Designing a minibinder against a pyridoxamine 5'-phosphate oxidase family protein

An arginine near the C-terminus of the target, a gammaproteobacterial protein of the pyridoxamine 5'-phosphate oxidase family, offered a binder three handles: a positive charge, a long aliphatic stem and an accessible backbone. All structures and binding effects described here came from computation, and none was measured.

Target sequence: MMNEDVKKSIKESVLCWLATSNENGEPNVSPKEIFDAYDDNSLLIANVASPNSVNNINKNKHVCISFVDIFKQKGYKLKGVAEVVTPEEKSFVHLLKELKHLSGDNYPIKSIIKIEVNSVAPIIAPSYWLFPEKTTEKSMIEQSLSTYRVKK

Starting binder, 66 residues: MSDKELFEKVRRGEIPEDLDPAAQASYRRLAEKGLKVYPDLEVEDDIGAKIIFAAMGVPNSAFDFD

Predicted starting complex, target first:
Amino acid sequence: MMNEDVKKSIKESVLCWLATSNENGEPNVSPKEIFDAYDDNSLLIANVASPNSVNNINKNKHVCISFVDIFKQKGYKLKGVAEVVTPEEKSFVHLLKELKHLSGDNYPIKSIIKIEVNSVAPIIAPSYWLFPEKTTEKSMIEQSLSTYRVKK
Amino acid sequence: MSDKELFEKVRRGEIPEDLDPAAQASYRRLAEKGLKVYPDLEVEDDIGAKIIFAAMGVPNSAFDFD
């Protein structure tokens, strides 16, 4: 499900946004910093302090994850089914190894949200398809520099 | 220290040691993941720094704020 471009975007993104919903479909969305592709079909997210996300997943496994390069204004939206892997499970240690390089000596990881990805869609700023003759990654980066008060 | 000064230190990989450990880790991830993609990035002022911190990283210690 995830090609090399998607996996590269995951690696380069500081934040992803995890959307969950309860059994009645009421949404929750929150940022996550510790995440990585496990393989071509799976994403791991560390649960450090995400009780609402975990409670929702336990009652409704369907999730959506997004991440965006704020300069190119491109990214991805992933959909899938999630499970919460706790330290009591044998697989926890193997999954934790994949996140260790990101977590450092910060807060303990309470559990790992493992997502089987079944849908990948691009997130693309409308300028790319509204003004295709004018819009490039370079022009979007240049525009974003001005908007964000930054320079190269 | 101003937000611009903090950004410049973080971009160089100089994470202030007086921050709590979670904040240090967050700024380190910002430097190593996000800012590495744009290695010559400079902010114009404190507002620019605040925009980058908010947009590319979590500005507080509640990284899994839920």
């Amino acid at each position: 499900m995830m090609n090399e471009d998607v996996k590269k975007s995951i690696k380069e993104s500081v934040l992803c946004w995890l959307a969950t919903s309860n059994e009645n479909g009421e949404p929750n969305v929150s940022p996550k910093e510790i995440f990585d592709a496990y393989d071509d079909n799976s994403l791991l997210i560390a649960n450090v302090a995400s009780p609402n996300s975990v409670n929702n997943i336990n009652k409704n496994k369907h999730v959506c994850i997004s991440f965006v390069d704020i300069f190119k204004q491109k990214g991805y939206k992933l959909k899938g089914v999630a499970e919460v892997v706790t330290p009591e499970e044998k697989s926890f240690v193997h999954l934790l190894k994949e996140l260790k390089h990101l977590s450092g000596d910060n807060y303990p990881i309470k559990s790992i949200i493992k997502i089987e990805v079944n849908s990948v869609a691009p997130i693309i700023a409308p300028s790319y398809w509204l003004f295709p003759e004018k819009t490039t990654e370079k022009s979007m980066i240049e525009q974003s520099l001005s908007t964000y008060r930054v320079k190269k | 220290m101003s937000d611009k000064e903090l950004f410049e230190k973080v971009r160089r990989g100089e994470i202030p040691e007086d921050l709590d450990p979670a904040a240090q880790a967050s700024y380190r991830r910002l430097a190593e993941k996000g800012l590495k993609v744009y290695p010559d990035l400079e902010v114009e002022d404190d507002i620019g720094a605040k925009i980058i911190f908010a947009a590319m990283g979590v500005p507080n210690s509640a990284f899994d704020f839920d």

That arginine was R149, which the binder met with the loop between its second and third helices. The binder's second helix lay against target E33 and L102, its third against target F71 and Y148, and its terminal D66 beside target K32. Each variant was made from the running best, initially this design, and compared with it.

The first variant combined R29S, K33R, D40L and I51F, and ranked far lower. In the starting binder, R29 formed a salt bridge with target E33, while K33 hydrogen-bonded to the backbone of target S13. Serine was probably too short to replace R29, but the variant could not be placed reliably, so its new contacts were unknown.

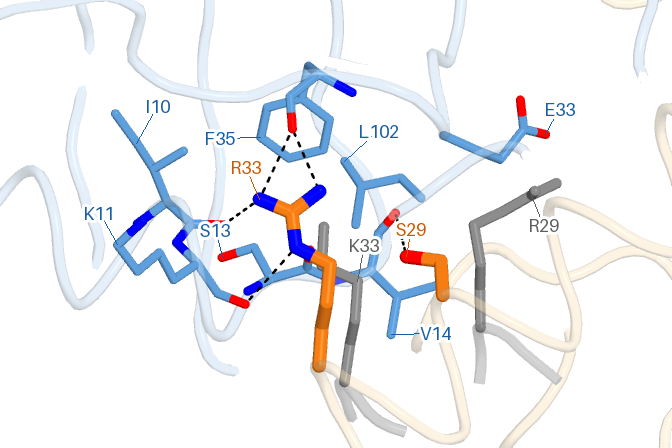
K33R and R29S near target S13, E33 and L102, with old side chains gray, new ones orange and target residues blue. These views use one predicted model apiece and draw its polar contacts as dashes; a bond that most other predictions lack is treated as absent in the text.

With I47Y, G57I, V58L and D64I, the design came out far behind in the prediction. Binder I47 had rested on target R149, and V58 on target L15 and E33. Larger side chains may have crowded these spots, or losing glycine may have strained the loop; the model settled on no dependable arrangement.

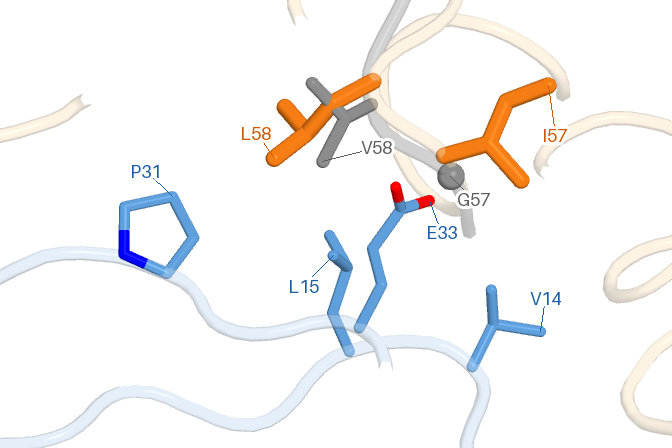
V58L and G57I beside target V14, L15, P31 and E33.

A22R, R29K, K33L and I52R together ranked much lower, with the binder's position unresolved. Binder I52 had nestled among target F71, Y148 and V150, a hydrophobic patch likely to suit arginine poorly. Leucine at binder position 33 also lacked the amine that lysine could offer a backbone carbonyl.

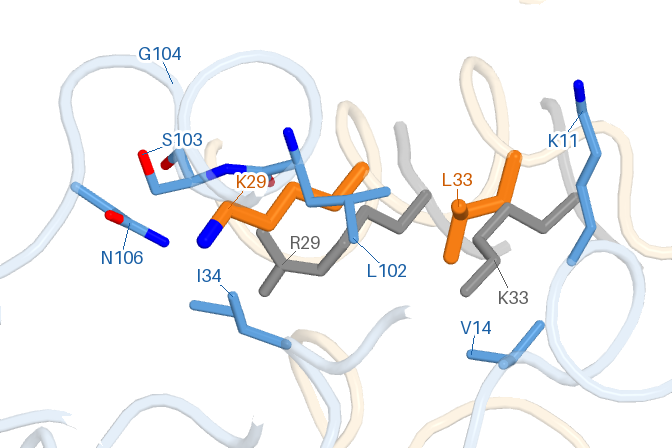
K33L and R29K near target K11, I34 and L102, with the variant overlaid on the earlier pose.

The pair A22V and G48A came out behind. Binder A22 had touched target Y107, and G48 in the third helix lay just off target Y148, R149 and V150. Even small additions can obstruct a close approach, though no trustworthy complex emerged to confirm this.

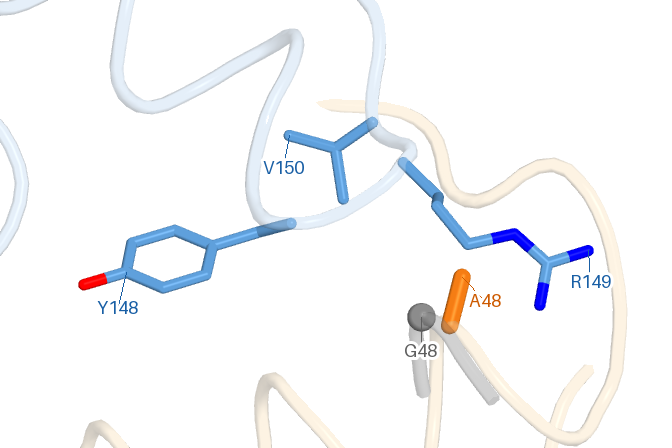
G48A beside target Y148, R149 and V150.

E44D with A55D also ranked lower and left the placement uncertain. Binder E44 had bonded to target R149 backbone to backbone, which aspartate could in principle do too. Binder A55 had sat near target L15 and I70, where burying a charge might be costly.

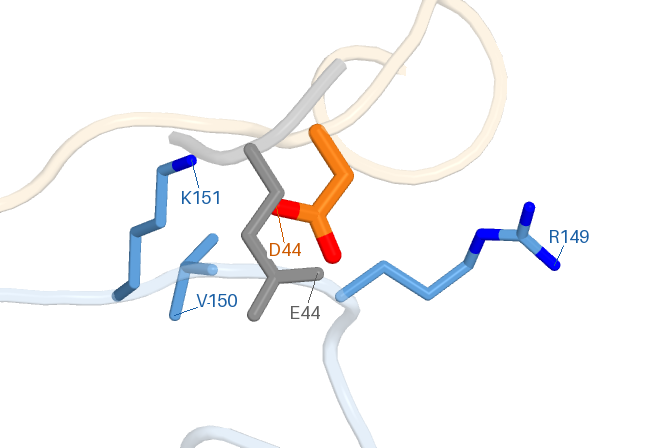
E44D alongside target R149, V150 and K151.

Next came L41F and F63R, which ranked higher and became the running best. Leucine at binder position 41 had contacted target F71 and V150; phenylalanine kept both and also reached target I141, L145 and K152. Binder R63 only grazed target E33, so better filling of a hydrophobic hollow was the likelier explanation, although the changes were not separated. Elsewhere, binder D64 gained a hydrogen bond to target S50, while binder D66 lost one to target S30.

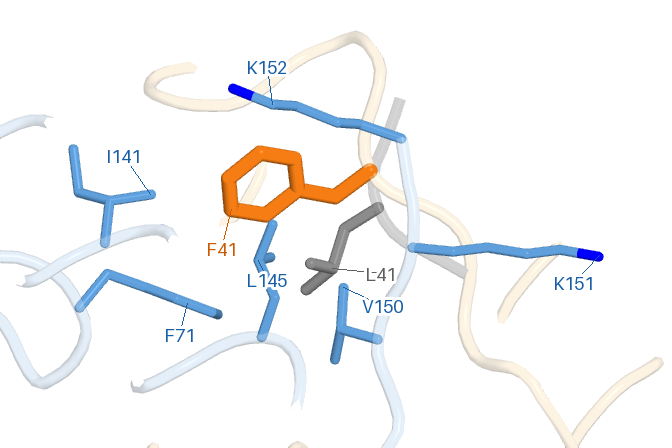
L41F among target F71, I141, L145, V150 and K152.

A22E, E44Q, I52V and R63H put the design behind in the prediction. Binder E22 and Q44 preserved their predecessors' contacts, and H63 added hydrogen bonds to target E33 and Y107. The shorter V52, however, lost target F71 and scarcely reached Y148 and V150. Weaker hydrophobic packing may have outweighed the new polar contacts.

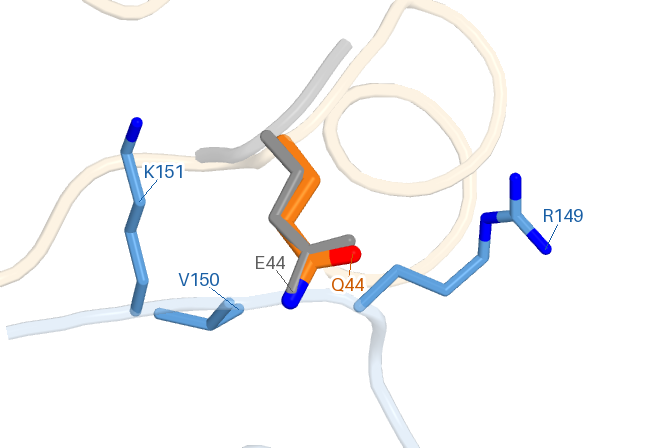
E44Q next to target R149, V150 and K151.

The variant carrying M56Q and G57R came out ahead and took over as the running best. Binder Q56 leaned on target I70 as methionine had, and R57, like glycine, merely skirted target L15 and E33, so their own contacts did not explain the gain. The interface shifted around them: binder R29, I51 and V58 gained packing against target E33, R149 and P31 respectively, while binder I52 lost target F71.

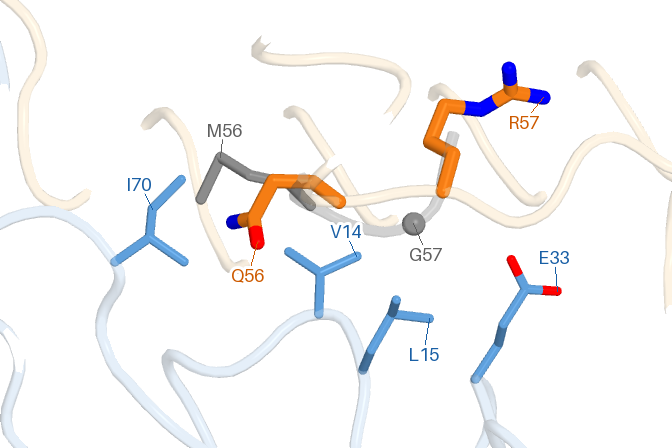
M56Q and G57R near target V14, L15, E33 and I70.

L30V, E42R, E44T and Q56M ranked higher, and all were carried forward. Binder R42 and T44 retained the backbone pairing with target K151 and R149, and T44 added a hydrogen bond to the R149 backbone. Threonine favors extended chain and carries its hydroxyl close to the main chain, which plausibly suited this pairing. The restored binder M56 now met target V14 instead of I70, while binder V30 remained peripheral. No change could take sole credit.

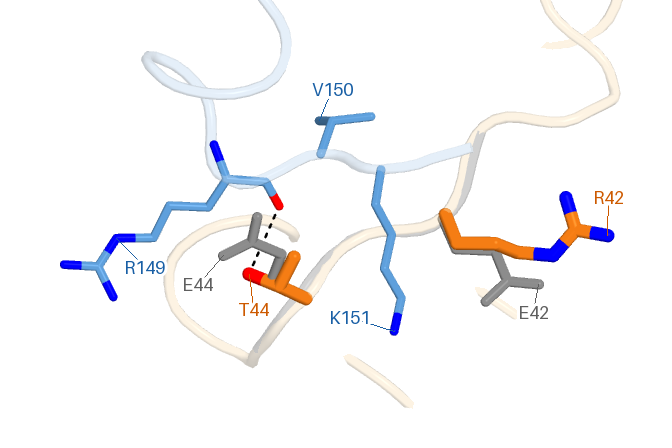
E44T and E42R along target R149, V150 and K151.

A variant with R28E and I47W fell far behind in the prediction. Binder R28 had made no consistent target contact, whereas I47 lay against target R149. Tryptophan, like tyrosine earlier, may have been too bulky there, though the charge reversal could have unsettled the binder itself. The complex was too uncertain to tell.

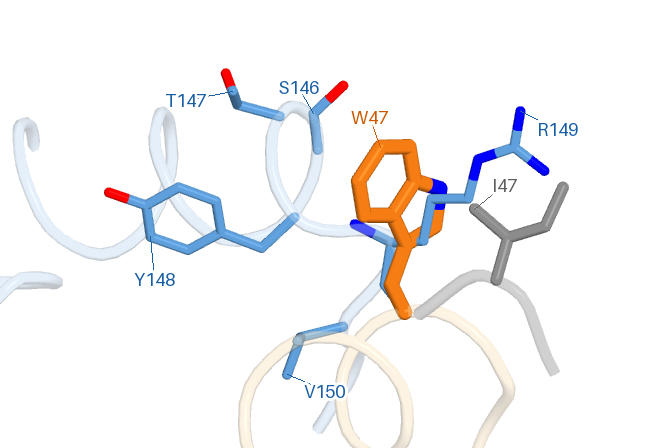
I47W near target Y148, R149 and V150, with the variant overlaid on the earlier pose.

K33T, V37K, G48L and F65M ranked far lower, yielding no credible docking. Binder K33 had stretched along target K11, E12 and L102, a span threonine probably could not cover. Binder V37 had touched target E12, and F65 target P31. Leucine also added bulk at binder position 48, where alanine had already featured in a lower-ranked variant.

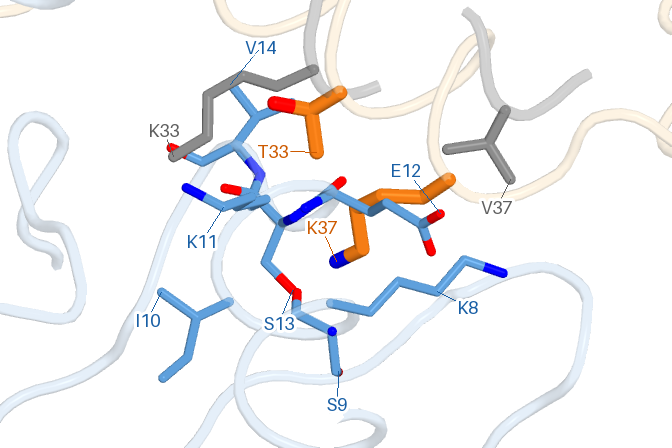
K33T and V37K near target K11, E12 and S13, with the variant overlaid on the earlier pose.

For D45E with I47P, the ranking was much lower. Both binder positions had engaged target R149, one by a salt bridge and one by packing. Glutamate kept the charge but lengthened its reach, and proline might have distorted the third helix. Neither idea could be checked against a reliable structure.

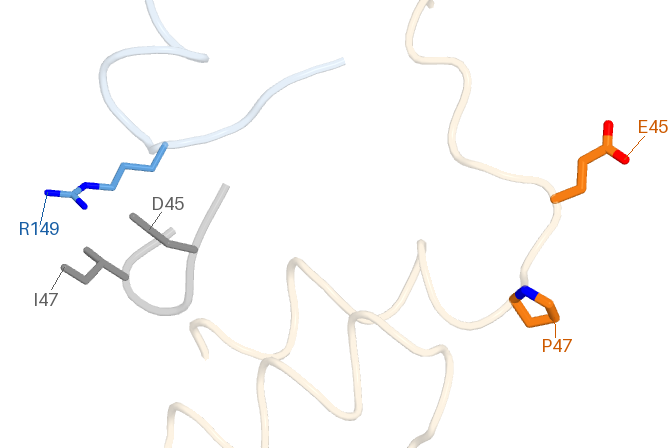
D45E and I47P beside target R149, with the variant overlaid on the earlier pose.

Combining S26P, K33R, R42M and M56Y left the design far behind, its orientation unsettled. Proline at binder position 26 risked kinking the second helix, and tyrosine was a rigid substitute for the methionine resting on target V14. K33R had now recurred in a poorly ranked variant, again among other changes.

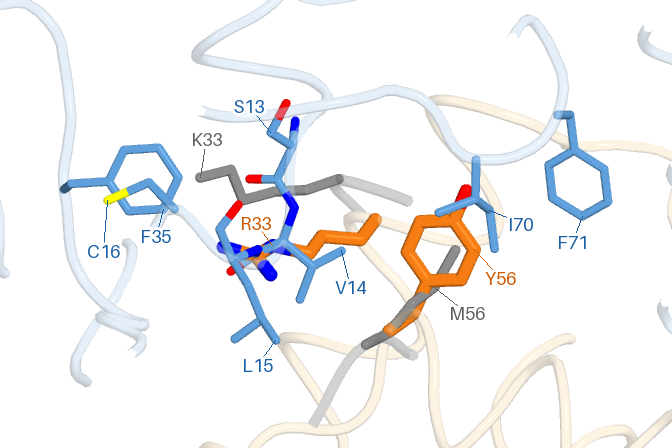
K33R and M56Y near target S13, V14, I70 and F71, with the variant overlaid on the earlier pose.

R42D and V43E ranked far lower. Binder R42 had paired with the backbone of target K151, and V43 had only brushed that segment. Negative charge alone seemed an unlikely cause, since glutamate had served at binder position 42 before. With no convincing complex, one could only infer that replacing the strand-favoring valine, or adding aspartate, disturbed the extended loop.

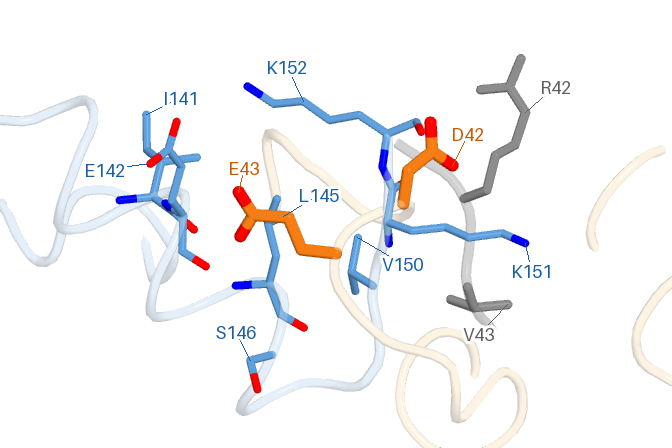
R42D and V43E near target V150, K151 and K152, with the variant overlaid on the earlier pose.

D45V with F65A came out far behind in the prediction. Valine could not reproduce binder D45's salt bridge to target R149, and alanine removed the ring that had lain on target P31. Either loss could have mattered, and the resulting placement was unreliable.

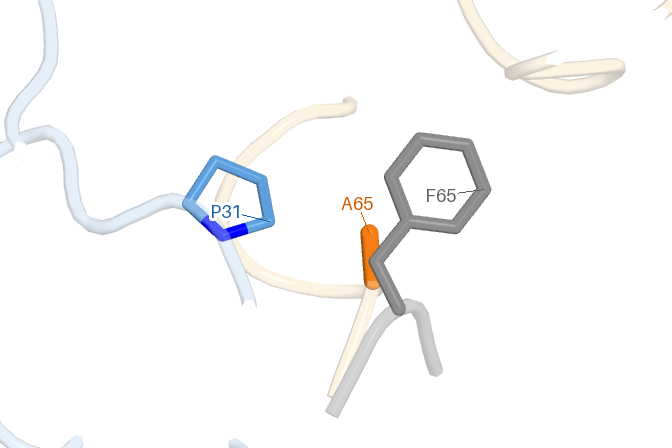
F65A beside target P31.

R29G, K33E, I51L and D66R ranked much lower. Binder L51 still touched target Y148, but G29 lost the salt bridge to target E33, and binder E33 lost the hydrogen bond to target S13. Binder D66 had paired with target K32 and hydrogen-bonded to target S30, N52 and S53; R66 made no lasting contact. The loss of these polar anchors probably drove the drop.

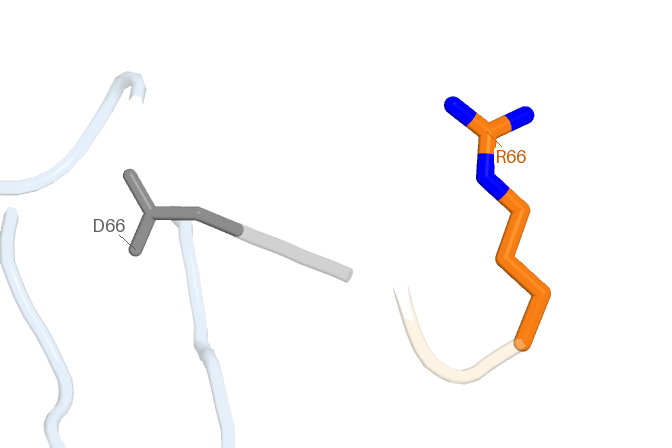
D66R, with the old binder overlaid on the new pose and no target residue near enough to draw.

The best design overall was the one produced by L30V, E42R, E44T and Q56M. It differed from the start by L30V, L41F, E42R, E44T, G57R and F63R, ranked far higher, and had a confidently predicted interface.

Final binder: MSDKELFEKVRRGEIPEDLDPAAQASYRRVAEKGLKVYPDFRVTDDIGAKIIFAAMRVPNSARDFD

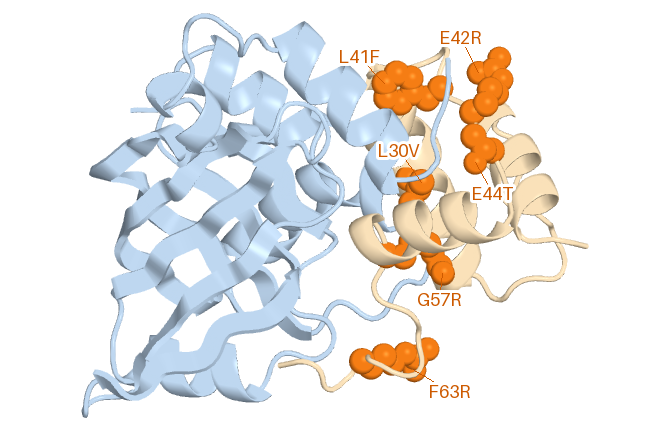
The final complex, with the target pale blue, the binder pale orange and side chains differing from the start as orange spheres.

The predictions favored a binder that paired its backbone at positions 42 and 44 with target K151 and R149, with threonine at 44 and with D45 and I47 holding the R149 side chain. They favored aromatic binder residues at 38 and 41 against target F71 and I141, and isoleucines at 51 and 52 against target Y148. The polar anchors were binder R29 at target E33, binder K33 at the target S13 backbone, and binder D66 at target K32, N52 and S53, with binder F65 covering target P31 nearby. Although no change was tested alone, the predictions argued against shortening these anchors or reversing their charge, placing large rings at binder position 47, enlarging G48, shrinking or charging I52, and putting proline into the contacting helices.